# Side-chain replacements in a minibinder against a putative pre-16S rRNA nuclease

The target was a putative pre-16S rRNA nuclease from Erysipelotrichia, possibly one domain of the full protein.

Target sequence: MATKYLGLDLGMKTLGIAYSDALGFVHGLETLRFDKNQYVVARKHVLKLVEKMGIKNIVLGLPLHMSGKKSDMSDICLRFKDDLLKDNPTLIIEMMDERLSSVTAHKSVSARGMSPQQRKDNVDRIAACIILDTYLRMKG

Starting minibinder, 67 residues: DAELLRLLQESYEIYARDYAQVSAELRKREAADPDPNEDDAVLFRSLLAKVREQMAIIERAIRAVLQ

Structure prediction before any mutation:
């Protein structure tokens, strides 16, 4: 049976969550909504899921500009990883460069022309699935 | 195995549900804004293509188990 993973797509007000099943297929779990910049809420939720599901492997999306330059959100995601590891040092957290998937290209365009409320919970959790699936396919 | 087949079918049903949900959202967007290059519509089509790929993999696996 395949190693189980959580996939995370962290935004300013949302956390898209996916998981991999025992066969290695990736599914959306949920989208957590929180007040803008309240990342402690998202972090506590992830820690509960890790314990509940018995999953220690996490893939967290890294939203870079298409040029490769860091963004404010990429710094937030790196800090989120560090804070998760501080709270639970047994976690194994890998960053997935979102430019390496078609979801990243579409997310960049959408972010330019969209309010966060135009994104539906189902779409966000499925986007997290694609981030995780892309990572797992690259890892081999 | 009956266990492998059950797991494959469960995973397929999850993808089928996701496909239906995203398809419905795409149709609502197309009705509201028929521009084929509207940002959400492009995203939804990309998601549908990925979900369909996974469903095809599972269909092939189920056929192999049932041989």
């Amino acid at each position: 049976m395949a190693t189980k993973y959580l996939g995370l797509d962290l935004g300013m007000k949302t956390l898209g969550i996916a998981y991999s099943d025992a066969l290695g297929f990736v599914h959306g779990l949920e989208t957590l909504r929180f007040d803008k910049n309240q990342y402690v809420v998202a972090r506590k939720h992830v820690l509960k899921l890790v314990e509940k599901m018995g999953i220690k492997n996490i893939v967290l999306g890294l939203p870079l500009h298409m040029s490769g330059k860091k963004s404010d959100m990429s710094d937030i995601c790196l800090r989120f990883k560090d804070d998760l590891l501080k709270d639970n040092p047994t976690l194994i957290i890998e960053m997935m460069d979102e430019r390496l998937s078609s979801v990243t290209a579409h997310k960049s365009v959408s972010a330019r022309g969209m309010s966060p409320q135009q994104r539906k919970d189902n779409v966000d959790r499925i986007a997290a699935c694609i981030i995780l699936d892309t990572y797992l396919r690259m890892k081999g | 195995d009956a266990e492998l087949l059950r797991l494959l079918q469960e995973s397929y049903e999850i993808y089928a549900r996701d496909y239906a949900q995203v398809s419905a959202e795409l149709r609502k967007r197309e009705a509201a804004d028929p521009d084929p290059n509207e940002d959400d519509a492009v995203l939804f089509r990309s998601l549908l293509a990925k979900v369909r790929e996974q469903m095809a993999i599972i269909e092939r696996a189920i056929r192999a188990v049932l041989q």

The target site included strand residues Phe25, Val26 and His27, the nearby loop residue Leu23, and a helical surface bearing His106, Val109, Arg119, Arg125 and Ile126. The binder met it with two helices. All structures were computed, and every binding outcome was judged from those models rather than measured. Each mutant was made from, and compared with, the current lead, initially the starting design.

## V42H and Q54F

On the binder's second helix, Val42 rested against target His106, and Gln54 hydrogen-bonded to target Arg137. Replacing them with histidine and phenylalanine was predicted to be damaging. The mutant could not be placed reliably, leaving the cause unclear.

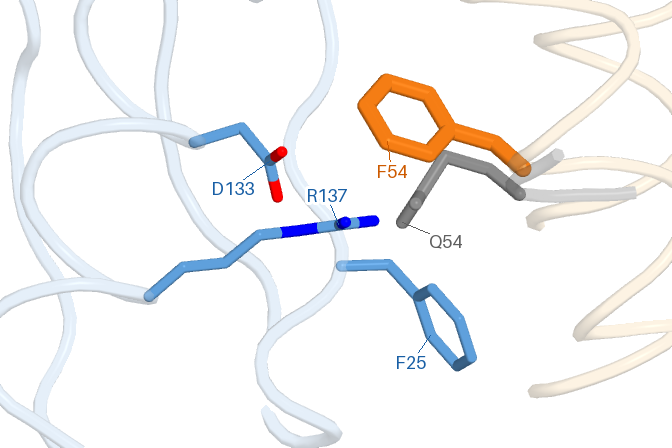
Q54F, with the old side chain gray, the new one orange, and target Phe25, Asp133 and Arg137 blue. Only one of the repeated predictions is pictured each time, with dashes for its possible hydrogen bonds; a bond that most other predictions lack is treated as absent in the text.

## L8V and Y15Q

On the binder's first helix, Leu8 touched target Leu23 and Phe25, while binder Tyr15 lay across target Phe25 to His27 and hydrogen-bonded to the Val26 backbone. With valine and glutamine there, the mutant was predicted to bind worse. Its pose was uncertain, though smaller side chains might cover the strand less well.

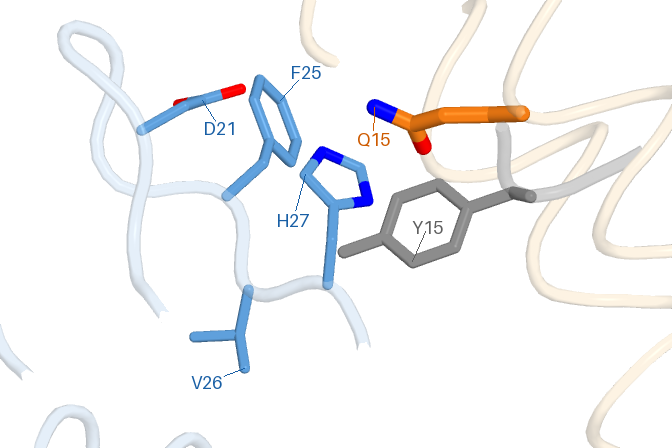
Y15Q, overlaid on the earlier pose, with target Asp21, Phe25, Val26 and His27.

## L8W and V22F

Binder Leu8, against target Leu23 and Phe25, became tryptophan, and binder Val22, grazing target Ile126, became phenylalanine. By the model, this mutant was less likely to bind. Crowding was plausible, but no dependable pose showed it.

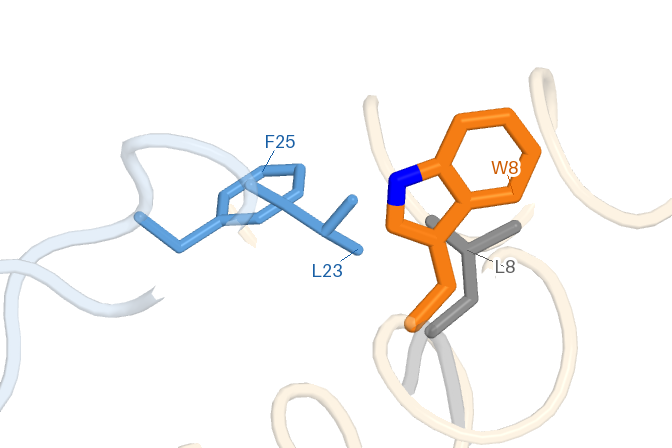
L8W, overlaid on the earlier pose, with target Leu23 and Phe25.

## R29T and D40T

Threonine replaced both Arg29, which hydrogen-bonded from the binder's first helix to the backbone of target Gln118, and Asp40, which touched target Met114 from the second. The mutant was predicted to bind far better and became the current lead.

Binder Thr29 had no consistent partner, while Thr40 still touched target Met114. The pose shifted, bringing binder Leu7, Ser11 and Phe44 to target Met1, Asp21 and Met114, respectively, as some other contacts lapsed. Better overall seating may explain the gain, which belonged to the pair of replacements together.

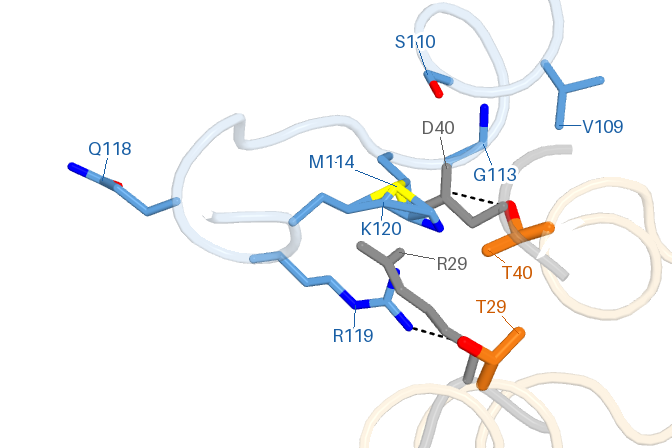
D40T and R29T, with target residues including Met114, Gln118 and Arg119.

## E25L and L43H

Binder Glu25, now without a regular partner, became leucine, and Leu43, against target His106 and Val109, became histidine. The pair was predicted to be severely damaging. Binder Leu25 reached target Met114, which binder Thr40 lost, and His43 added a hydrogen bond to target His106. Partly burying a polar ring may have cost more than that bond returned.

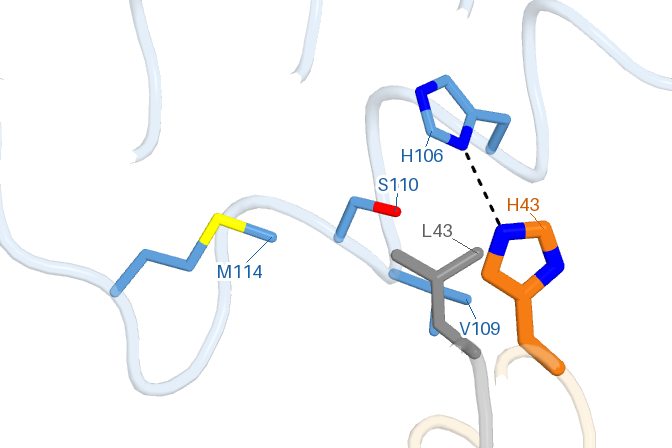
L43H beside target His106, Val109, Ser110 and Met114.

## L7F and I14Y

Aromatic rings replaced binder Leu7, which touched target Met1 and Leu23, and binder Ile14, which touched target His27. The mutant was predicted to bind much worse. Either ring might have been too bulky, but there was no trustworthy pose to inspect.

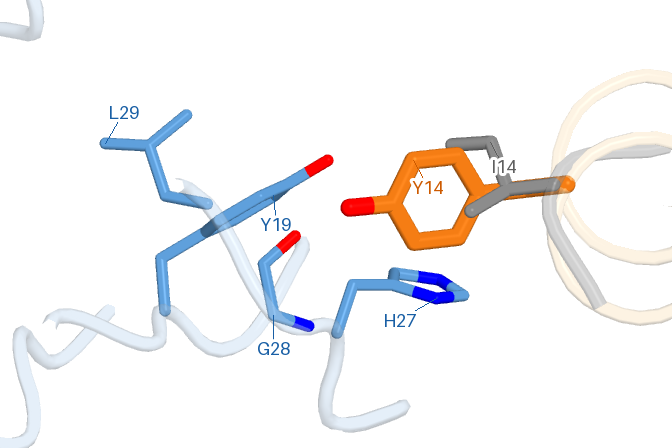
I14Y, overlaid on the earlier pose, with target Tyr19, His27, Gly28 and Leu29.

## A61R

Ala61, late in the binder's second helix, made no lasting target contact. Arginine there was predicted to be advantageous and was carried forward. It only brushed target Leu23 and Phe25, while distant binder Thr29 gained a hydrogen bond to target Gln118. These contacts did not clearly explain the improvement.

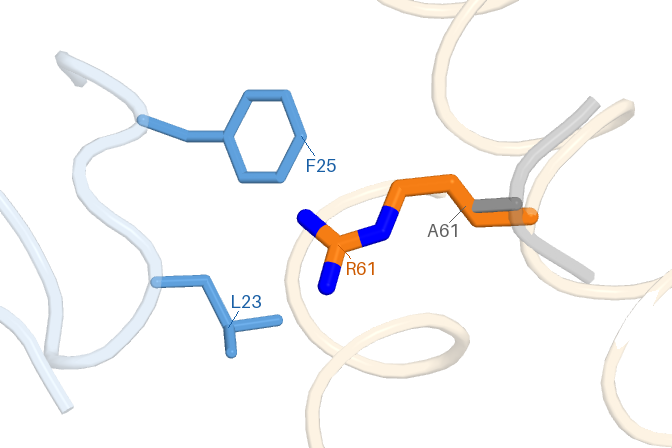
A61R beside target Leu23 and Phe25.

## Y15V

Binder Tyr15 leaned on target Phe25 and His27 and bonded to the Val26 backbone. Valine made binding far less likely, by the model. It scarcely reached target His27, the pose moved, and binder Ser11 lost its hydrogen bond to that histidine. Tyrosine's ring and hydroxyl probably anchored the helix to the strand.

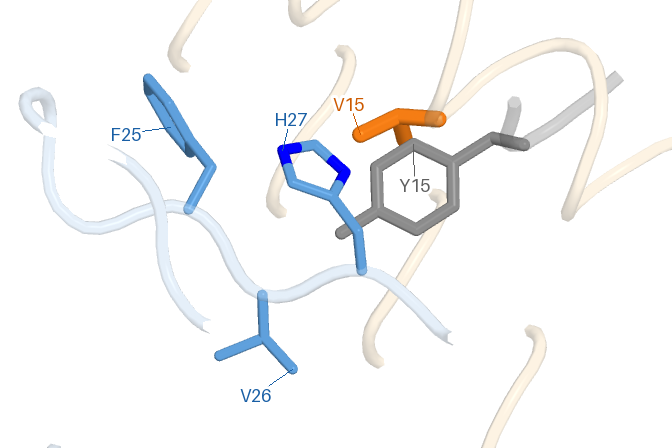
Y15V beside target Phe25, Val26 and His27.

## D39P and L47H

In the binder's second helix, Asp39, salt-bridged to target Arg112, became proline, and Leu47, against target Ile126, became histidine. Predicted to bind far better, this mutant became the current lead.

Binder Pro39 settled against target Val109, and His47 stayed on target Ile126. In the shifted pose, binder Gln21, Val22 and Glu25 engaged target Asn122, Ile126 and Gln118, respectively, while contacts with target Met114 disappeared. Proline often suits the start of a helix and offers a nonpolar surface, though its contribution was not isolated.

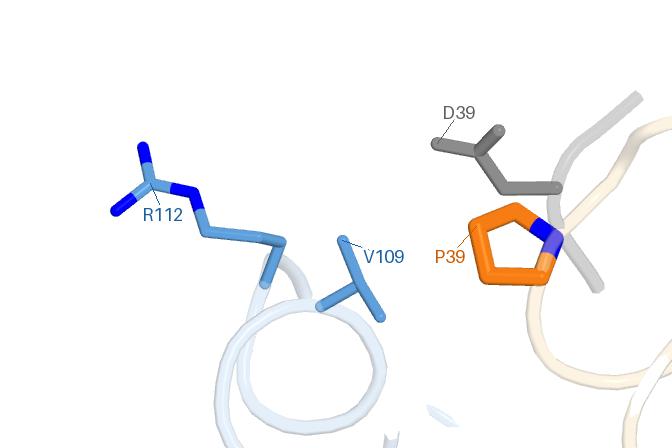
D39P beside target Val109 and Arg112.

## H47V

Valine next replaced binder His47, which lay against target Ile126. The replacement was predicted to be damaging. Valine kept that contact, but binder Gln21, Val22 and Glu25 lost their recently gained ones. The larger histidine may have supported the seating of the neighbouring helix.

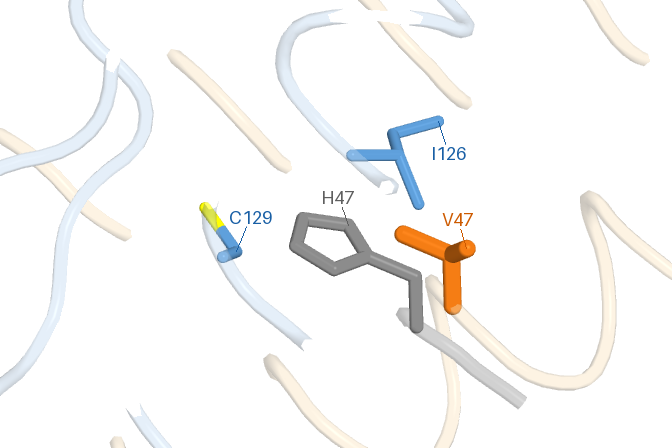
H47V beside target Ile126 and Cys129.

## D18W and T29W

Binder Asp18 formed a salt bridge with target Arg125, and binder Thr29 touched target Arg119. With tryptophan at both positions, predicted binding was worse. Binder Trp18 covered target Asn122, Arg125 and Ile126, while Trp29 skimmed target Met114. The added surface perhaps failed to repay the lost charge pairing.

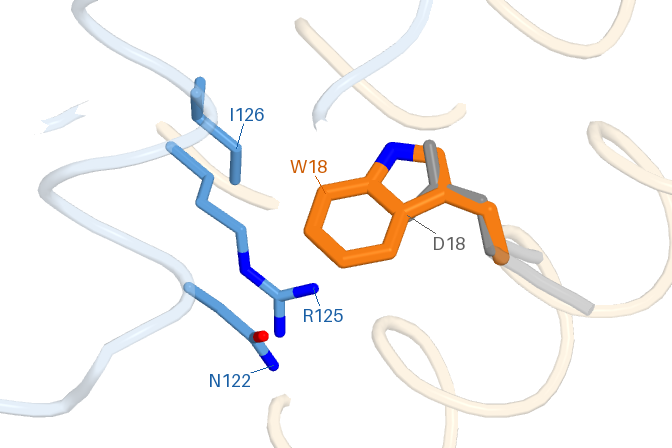
D18W beside target Asn122, Arg125 and Ile126.

## Y15E

Glutamate replaced binder Tyr15, which spanned target Phe25 to His27. The model rated this mutant less likely to bind. Glutamate touched and hydrogen-bonded to target His27 but missed Phe25 and Val26, again suggesting that the strand favored tyrosine's breadth and reach.

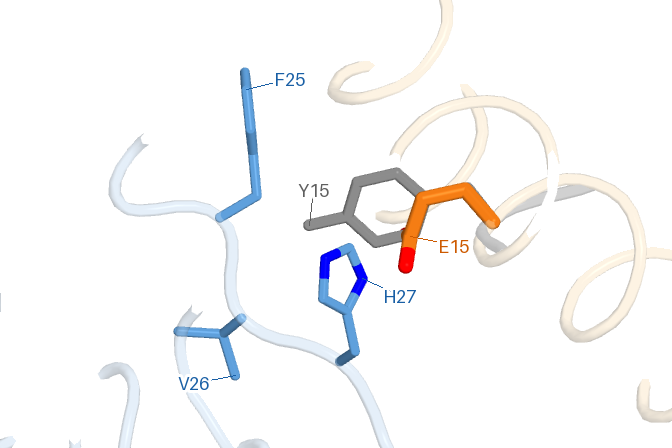
Y15E beside target Phe25, Val26 and His27.

## L7Y and L8V

Binder Leu7 and Leu8 both touched target Leu23, the former also meeting target Met1. Tyrosine and valine in their places were predicted to be damaging. The same partners remained, so the contacts offered no explanation.

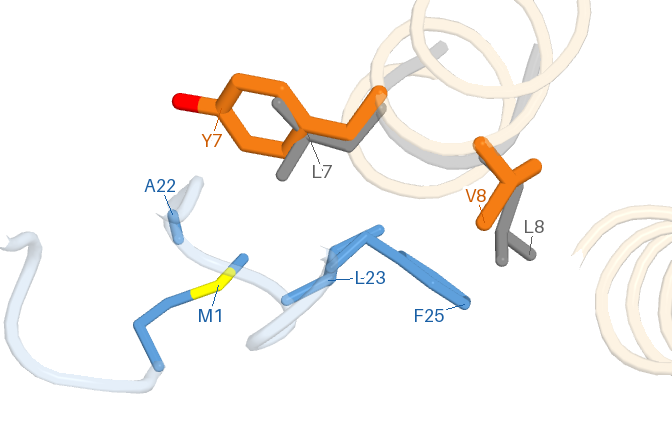
L7Y and L8V with target Met1, Ala22, Leu23 and Phe25.

## L7I and Q54F

Binder Leu7, on target Met1 and Leu23, became isoleucine, and binder Gln54, just reaching target Phe25, became phenylalanine. The mutant was predicted to bind worse. Isoleucine kept both partners. The new ring met target Phe25, perhaps displacing binder Ile57, which lost that contact. Binder Lys50 also lost its salt bridge to target Asp133.

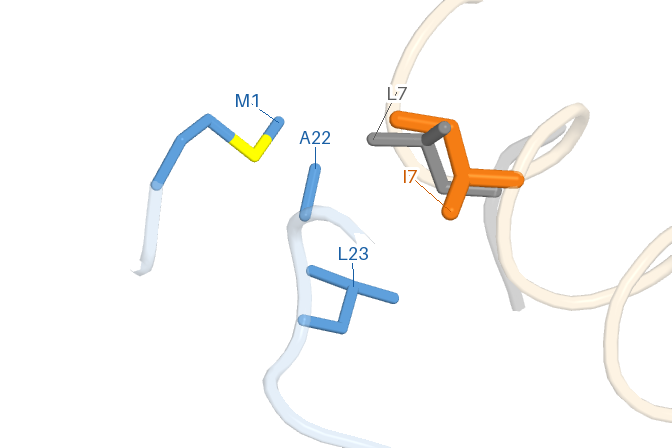
L7I beside target Met1, Ala22 and Leu23.

## Q21A and T29Q

Binder Gln21 hydrogen-bonded to target Asn122, and binder Thr29 rested on target Arg119. Alanine and glutamine were predicted to be tolerated, with little change, and the current lead stayed. Alanine lost its position's contact, while glutamine added a hydrogen bond to target Arg119. The effects may have cancelled, or both been small.

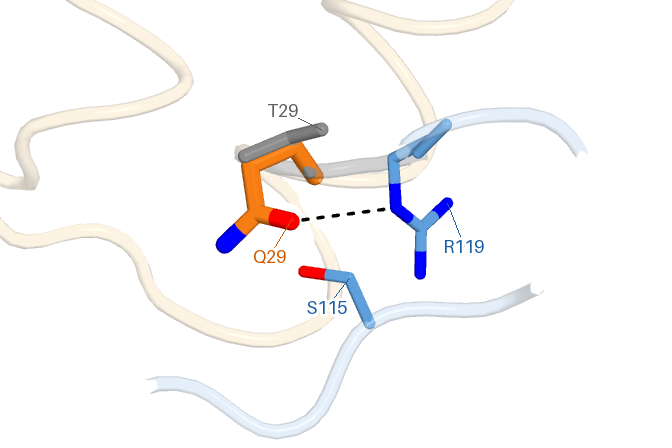
T29Q beside target Ser115 and Arg119.

## K50P

Lys50, midway along the binder's second helix, paired with target Asp133. Proline there made binding less likely, by the model. The salt bridge vanished, and proline, lacking a backbone amide hydrogen, may also have distorted the helix.

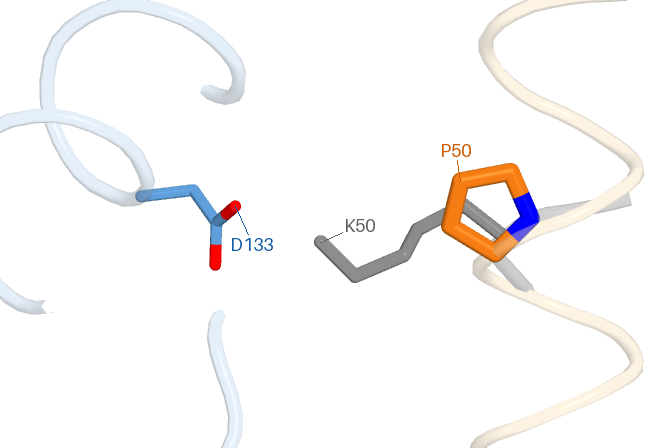
K50P beside target Asp133.

## What the predictions favor

The best design carried R29T, D39P, D40T, L47H and A61R, and was predicted to bind far better than the start, with a confidently modelled interface.

Final sequence: DAELLRLLQESYEIYARDYAQVSAELRKTEAADPDPNEPTAVLFRSHLAKVREQMAIIERRIRAVLQ

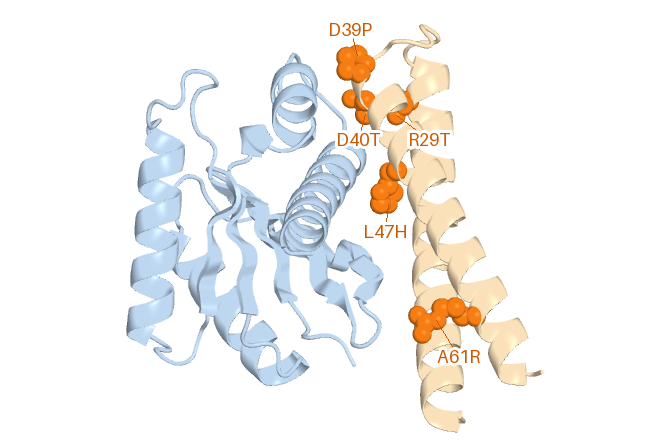
The final complex, with the target pale blue, the binder pale orange, and side chains differing from the start as orange spheres.

At the target's strand and loop, the predictions favored binder Tyr15, combining aromatic packing with a backbone hydrogen bond, accompanied by aliphatic Leu7, Leu8, Ile14 and Ile57. On the helical surface, they favored nonpolar binder Leu43 and Phe44 around target Val123 and Ile126, with the binder pairs Thr29/Thr40 and Pro39/His47. Binder Asp18 and Lys50 supplied opposite charges for target Arg125 and Asp133.

The predictions argued against shortening binder Tyr15 or His47 and against a mid-helix proline at 50. Mutants with new aromatic residues at binder positions 7, 8, 14, 18 or 54 also fared worse, although each contained two replacements.